Q: A lone glutamate interrupts an otherwise uncharged stretch of helix in this target, a DUF1844 domain-containing protein from an Acidobacteriota bacterium. Residues are numbered sequentially along each chain, without an antibody scheme.

The target is: MADQPQITFTLFVLSLAASAEIHLGSLPPPGSDKPQPPNLKAASHLIEVLAMLKDKTSGNLDEDEERRVDSVLYDLRLRFVEASGGEKRVVEP

The binder, a nanobody, starts as: QVQLVESGGGLVQAGGSLRLSCAASGRTFILYAMGWFRQAQGKEREFVATIILRYGDTYYTNSVKGRFTISRDDATNTVYLQMNSLKPEDTAIYYCAAKRDPLDLNVNSPSTYAYWGQGTQVTVSS

Predicted complex (target, then binder):
């Protein structure tokens, strides 16, 4: 069996998910100890990128990859709704 | 600033098991991943395993898949490496490391990890 590549599809999906969470205000960006105010436009773009990747990879993902991208999209969409409907998504230090 | 402290190393016979622990203290909420690297005498530090703290996903180097399991205890900020079916080639200093940048996709390179423990020796005799 070939060595696991340094970059995997799942790792890429999780990195995009983390970037979306930074923009949603639920995760501090690198170099900061606290979340920043939501940037819903940037968050929406990253969620759309993930949805596009799911569509373009349809039929080429293993079961674990497919479950992960589906769960990430579900969680991000939920957090997007919460961020767009509420004022206090950012956790103060 | 984060401090990492390893424990659990030692001498074990081939085929045996050890469990390493890495306790994180300080501003641990900023960490994205924690993992293990190892360095055998005369060799470069190599990736062993990492766990993405926020999501739980795990990654392993091929030579340890099926034998080593990385896990975490959220309540105590501790990461474990269960090492089963140990071989002499697993002999090394094992280092705990922590990564804070989720946008750096490379979990295998030591250069992407910002915090390091002092290491614990694992010696596997034949």
């Amino acid at each position: 069996m070939a060595d696991q590549p340094q970059i995997t599809f799942t790792l890429f999906v999780l990195s995009l998910a983390a970037s979306a969470e930074i923009h949603l205000g639920s995760l501090p960006p690198p170099g900061s100890d606290k979340p920043q105010p939501p940037n819903l436009k940037a968050a929406s773009h990253l969620i759309e990128v993930l949805a596009m990747l799911k569509d373009k990879t349809s039929g080429n993902l293993d079961e674990d990859e497919e479950r992960r991208v589906d769960s990430v999209l579900y969680d991000l969409r939920l957090r997007f709704v919460e961020a767009s409907g509420g004022e206090k998504r950012v956790v103060e230090p | 600033q984060v401090q990492l402290v390893e424990s659990g190393g030692g001498l074990v016979q081939a085929g045996g098991s050890l469990r390493l622990s890495c306790a994180a203290s300080g501003r641990t909420f900023i960490l994205y991943a924690m993992g293990w690297f190892r360095q055998a005498q005369g060799k470069e530090r190599e990736f062993v395993a990492t766990i993405i703290l926020r999501y739980g996903d795990t990654y392993y180097t091929n030579s340890v898949k099926g034998r080593f399991t990385i896990s975490r205890d959220d309540a105590t900020n501790t990461v474990y490496l269960q090492m089963n079916s140990l071989k002499p080639e697993d002999t090394a200093i094992y280092y705990c490391a922590a990564k804070r940048d989720p946008l750096d996709l490379n979990v295998n390179s030591p250069s992407t990890y910002a915090y390091w423990g002092q290491g614990t020796q694992v010696t596997v005799s034949s």

What are the outcomes based on?

A: Every structure and outcome is a computed prediction, and none is confirmed by experiment.

Q: What does P to V at position 102 do, in the binder's CDR3?

A: The modelled interaction is essentially unchanged. Valine keeps proline's backbone hydrogen bond to target S15 and its packing on A18. It adds contact with S15, but binder R100 loses a hydrogen bond to target S32. Proline stays.

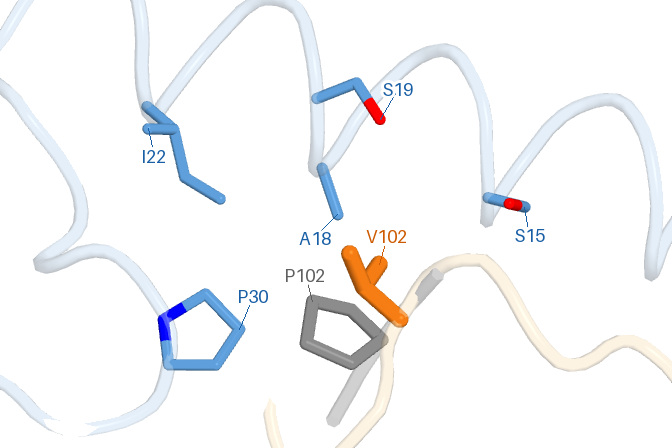
P to V at position 102, with the old side chain gray, the new one orange, and target residues including S15 and A18 blue. These views use one predicted model apiece and draw its polar contacts as dashes; a bond that most other predictions lack is treated as absent in the text.

Q: And Y to H at position 59, in CDR2?

A: Predicted affinity holds level. Either ring rests against target L11, and tyrosine is retained.

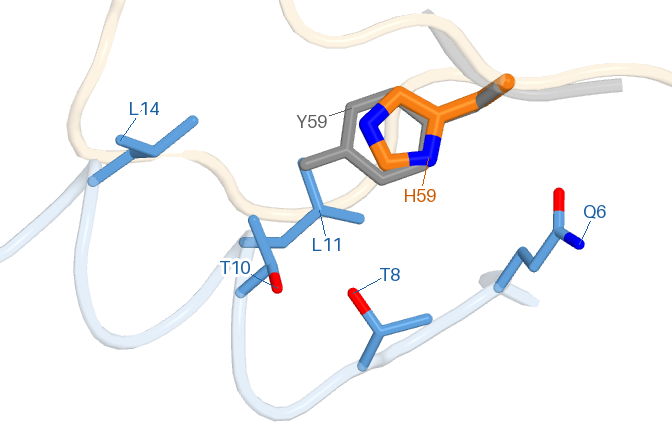
Y to H at position 59, near target L11 and L14.

Q: What about Y to L at position 55, in the same loop?

A: The modelled interaction gets much weaker. Tyrosine lies against target L14 and hydrogen bonds to E21 and the A18 backbone. The mutant cannot be placed reliably, possibly because leucine's side chain makes no hydrogen bonds.

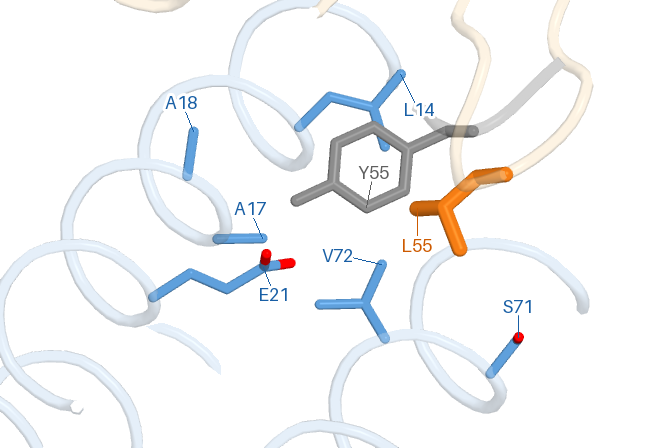
Y to L at position 55, beside target L14, A18 and E21.

Q: Suppose Y to F at position 32, R to W at position 54 and Y to R at position 59 come together?

A: That mutant underperforms badly in silico, with no dependable binding geometry. Originally, Y32 in CDR1 grazes the target helix, R54 in CDR2 forms a salt bridge with target E21, and Y59 contacts target L11. No single replacement can be blamed.

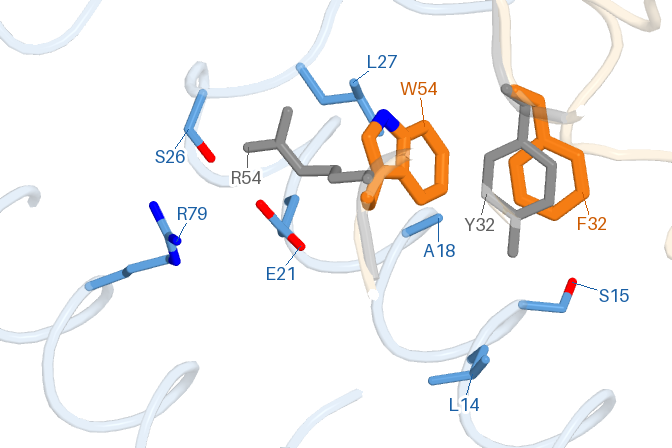
R to W at position 54 and Y to F at position 32, overlaid on the earlier pose near target A18 and E21.

Q: And R to Y at position 54 alone?

A: It is expected to reduce affinity. Neutral tyrosine cannot replace the salt bridge to target E21, a plausible cause, although the mutant's placement is uncertain.

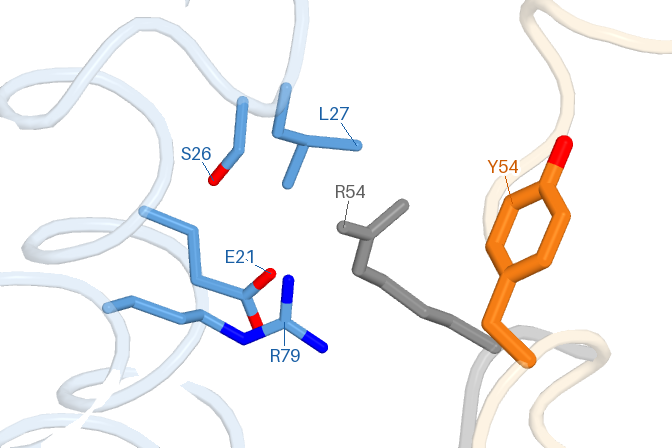
R to Y at position 54, overlaid on the earlier pose by target E21 and R79.

Q: What about something smaller, R to N at position 54?

A: That is predicted to destabilize the complex greatly, leaving no trustworthy pose. Asparagine is short and uncharged, so polarity alone appears insufficient opposite target E21.

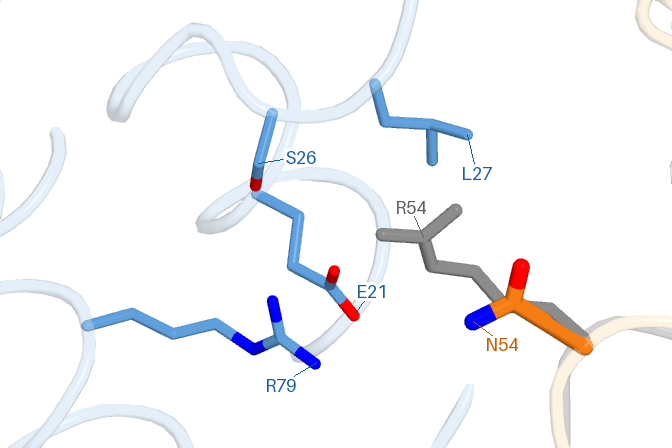
R to N at position 54, superimposed on the earlier pose near target E21 and L27.

Q: Over in CDR1, how does F to P at position 29 fare?

A: It outperforms the start in silico and becomes the best design so far. Phenylalanine only brushes target D33, and proline has no consistent partner. Binder I30 and D57 gain packing on target P28 and R68 respectively, while binder R27 and R100 lose polar links to target D33 and S32. Proline's restricted backbone may help by reshaping the loop.

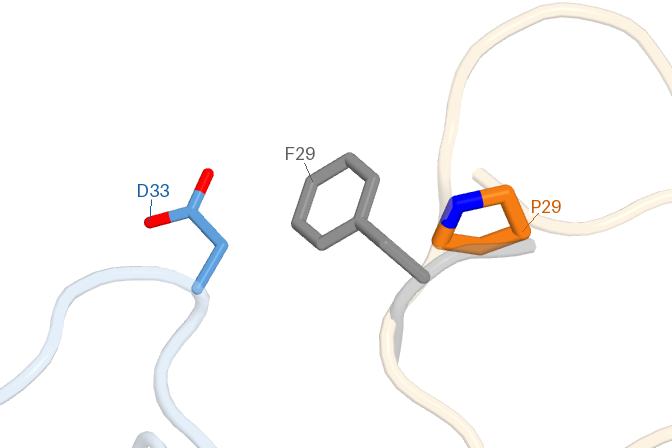
F to P at position 29, with target D33.

Q: Building on that, what does R to L at position 100 do in CDR3?

A: The modelled interaction gets stronger, and leucine is carried forward. Arginine by now only skims target G31, and leucine likewise skims P30 and G31. The benefit may be indirect: binder P29 settles on target G31, and binder I30 gains a backbone hydrogen bond with target S32.

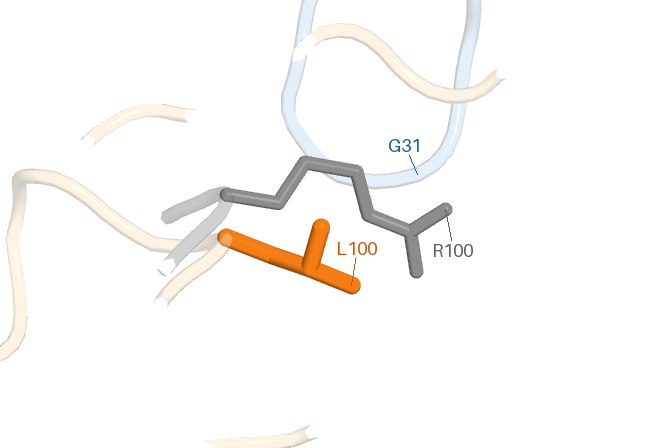
R to L at position 100, near target G31.

Q: And D to P at position 57, in CDR2?

A: Affinity is expected to fall, so aspartate stays. Both residues contact target L14 and R68, but proline gives up the salt bridge to R68, which probably contributes.

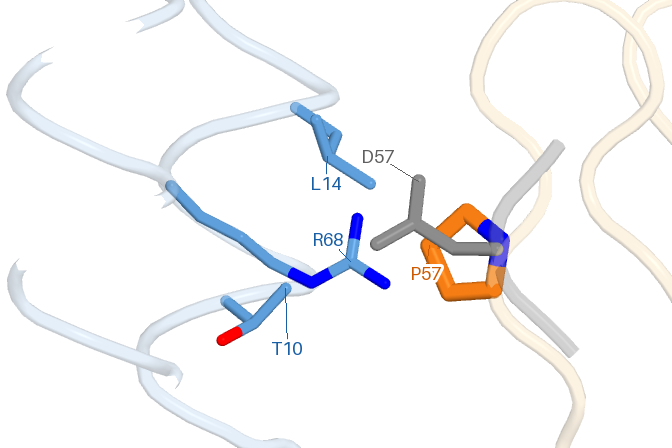
D to P at position 57, beside target L14 and R68.

Q: How about Y to Q at position 59?

A: It performs comparably in silico and is not adopted. Glutamine makes only glancing contact with target T8 and L11, suggesting that tyrosine's packing on L11 is dispensable.

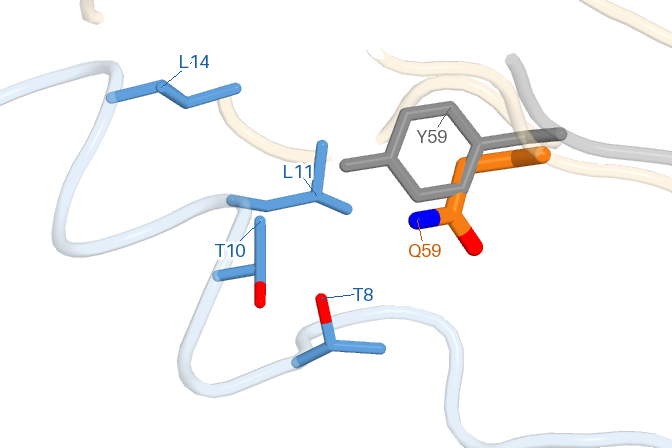
Y to Q at position 59, near target T8 and L11.

Q: What happens with R to L at position 54?

A: The modelled interaction gets far weaker. In the best design so far, arginine pairs with target E21, hydrogen bonds to the S26 backbone and leans on L27. Leucine preserves only the L27 contact. Those polar links seem to outweigh any repulsion between arginine and nearby target R79.

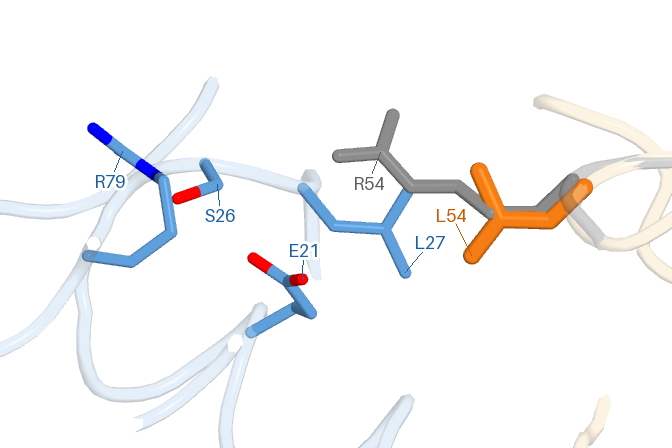
R to L at position 54, among target E21, S26, L27 and R79.

Q: And D to M at position 101, in CDR3?

A: It is expected to reduce affinity sharply. Methionine packs against target P30, which aspartate hardly reaches, but backbone hydrogen bonds vanish between binder P102 and target S15, and between binder I30 and target S32. Accommodating the longer side chain may disturb both loops.

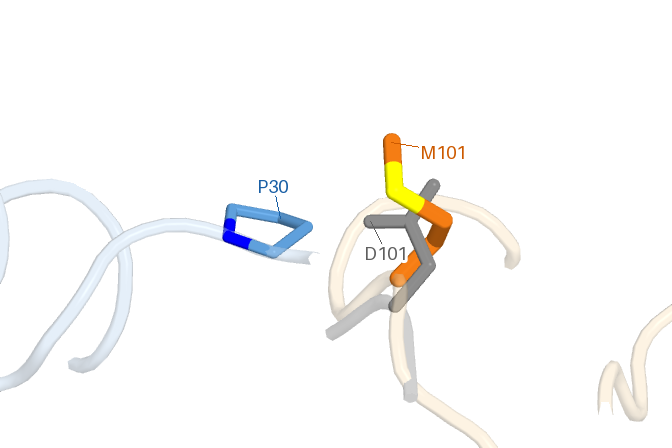
D to M at position 101, next to target P30.

Q: What does D to F at position 57 do?

A: The mutant underperforms in silico. Phenylalanine keeps contact with target L14 and R68 and adds T10 and V72, but the pose shifts and CDR1 loses contacts with target G31 and S32. As with proline, the salt bridge is gone, and extra packing apparently cannot compensate.

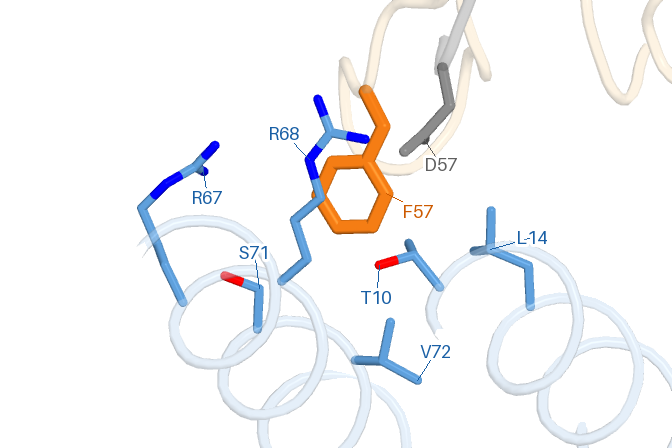
D to F at position 57, among target T10, L14, R68 and V72.

Q: How about I to D at position 30, in CDR1?

A: Predicted stability is about the same, so isoleucine is kept. Aspartate preserves both the packing on target P28 and the backbone hydrogen bond with S32.

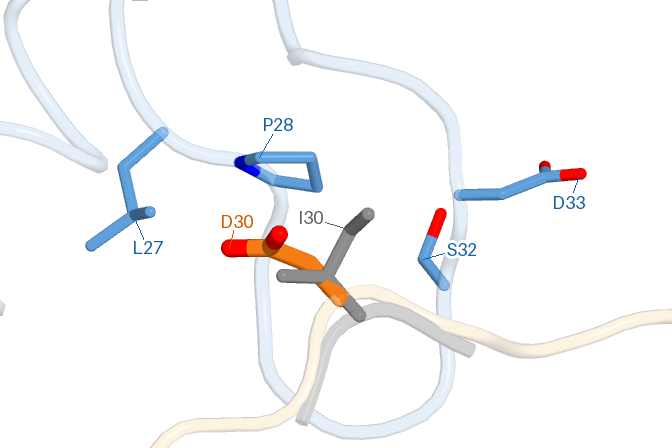
I to D at position 30, near target P28 and S32.

Q: What does R to Y at position 54 do now that the binder carries P29 and L100?

A: It is predicted to destabilize the complex severely, and no reliable pose emerges. Losing arginine's charge pairing with target E21 is again a likely reason, perhaps along with its bond to S26.

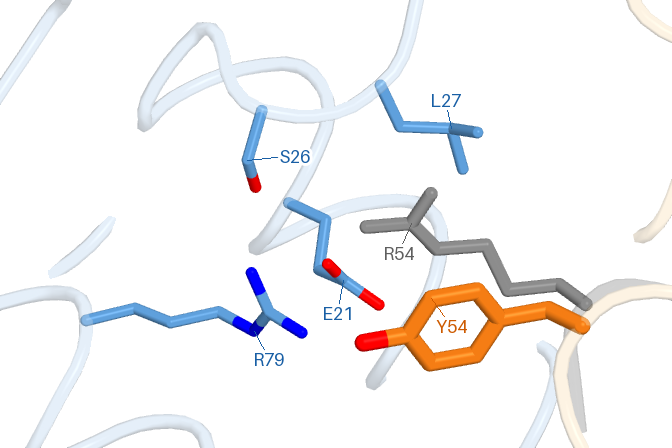
R to Y at position 54, overlaid on the preceding design's pose near target E21 and S26.

Q: And I to N at position 30?

A: This is expected to enhance affinity, making it the best design so far. Asparagine retains isoleucine's contacts, adds packing on target L27 and hydrogen bonds to the P28 backbone. Its amide can donate a hydrogen bond, unlike the isoleucine or aspartate side chains, which may explain the difference. Binder Y55 also gains a bond to the target's A17 backbone.

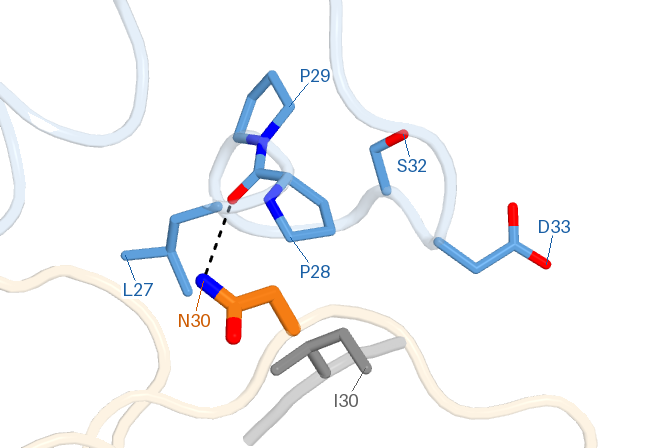
I to N at position 30, beside target L27, P28 and S32.

Q: In CDR3, what comes of combining P to Q at position 102, L to F at position 103 and N to K at position 106?

A: Together they are predicted to stabilize the complex, and all are kept. Glutamine maintains the backbone bond to target S15 and adds a hydrogen bond to S19. Phenylalanine, like leucine, scarcely meets those serines. Lysine lies against target Q6 and I7, whereas asparagine contacts P5. The credit cannot be divided among the replacements.

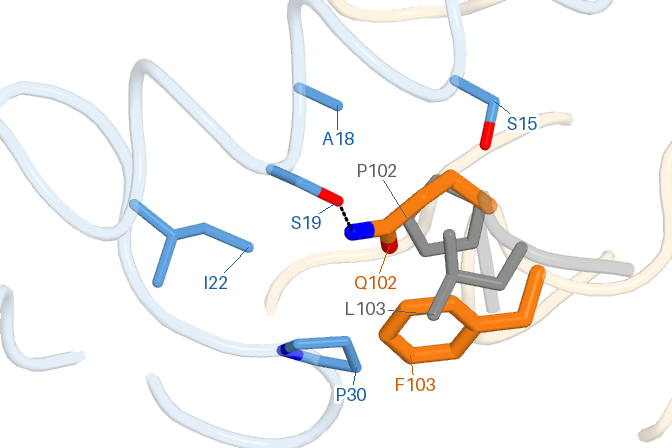
P to Q at position 102 and L to F at position 103, near target S15, A18 and S19.

Q: And N to G at position 108, further along CDR3?

A: The modelled interaction hardly changes, and asparagine stays. Glycine loses the packing on target Q6, perhaps offset by new contacts from the binder's framework to target D3 and P5.

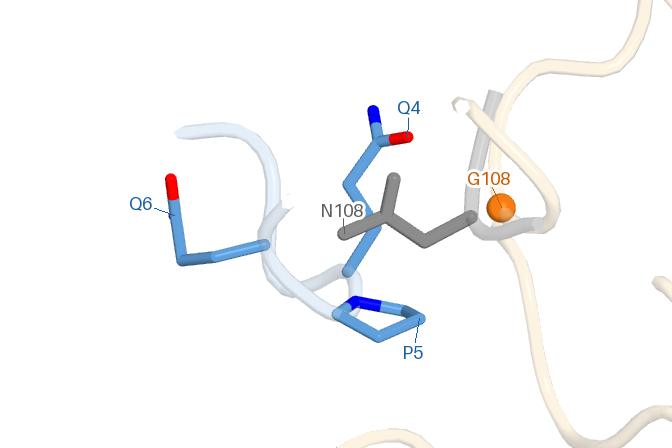
N to G at position 108, by target Q4, P5 and Q6.

Q: Which design is best overall?

A: The binder carrying P29, N30, L100, Q102, F103 and K106. It far outperforms the start in silico, and its interface is predicted with confidence.

Its sequence is: QVQLVESGGGLVQAGGSLRLSCAASGRTPNLYAMGWFRQAQGKEREFVATIILRYGDTYYTNSVKGRFTISRDDATNTVYLQMNSLKPEDTAIYYCAAKLDQFDLKVNSPSTYAYWGQGTQVTVSS

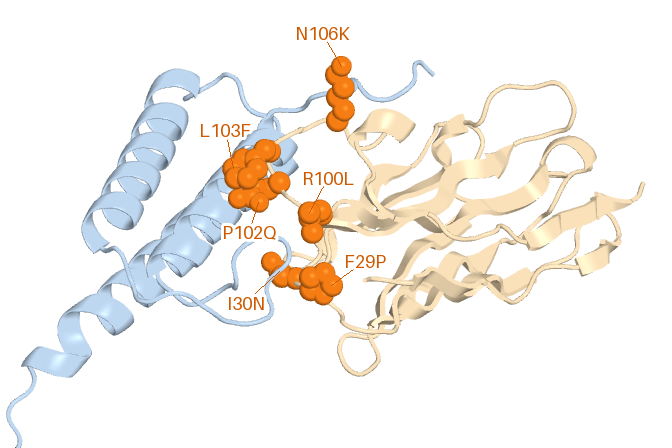
The final complex, with the target pale blue, the binder pale orange, and side chains that differ from the start as orange spheres.

Q: So what does this target want from a binder?

A: The predictions favor a CDR2 that matches the target's charges: binder R54 opposite target E21, binder D57 opposite target R68, and binder Y55 both packing and hydrogen bonding along the helix. Against the target's proline-rich loop, they favor proline at binder position 29, a hydrogen bond donor such as asparagine at 30, and leucine at 100. Binder Q102, F103 and K106 are supported only as a group. Binder L105 and V107 cover the target's hydrophobic I7, F12 and L11, though no mutant tests them, while positions 59 and 108 appear tolerant.

The predictions disfavor removing the charge at binder position 54 or 57, leucine at 55, and methionine at 101. Added hydrophobic contact seems a poor trade here when it costs a salt bridge or backbone hydrogen bonds.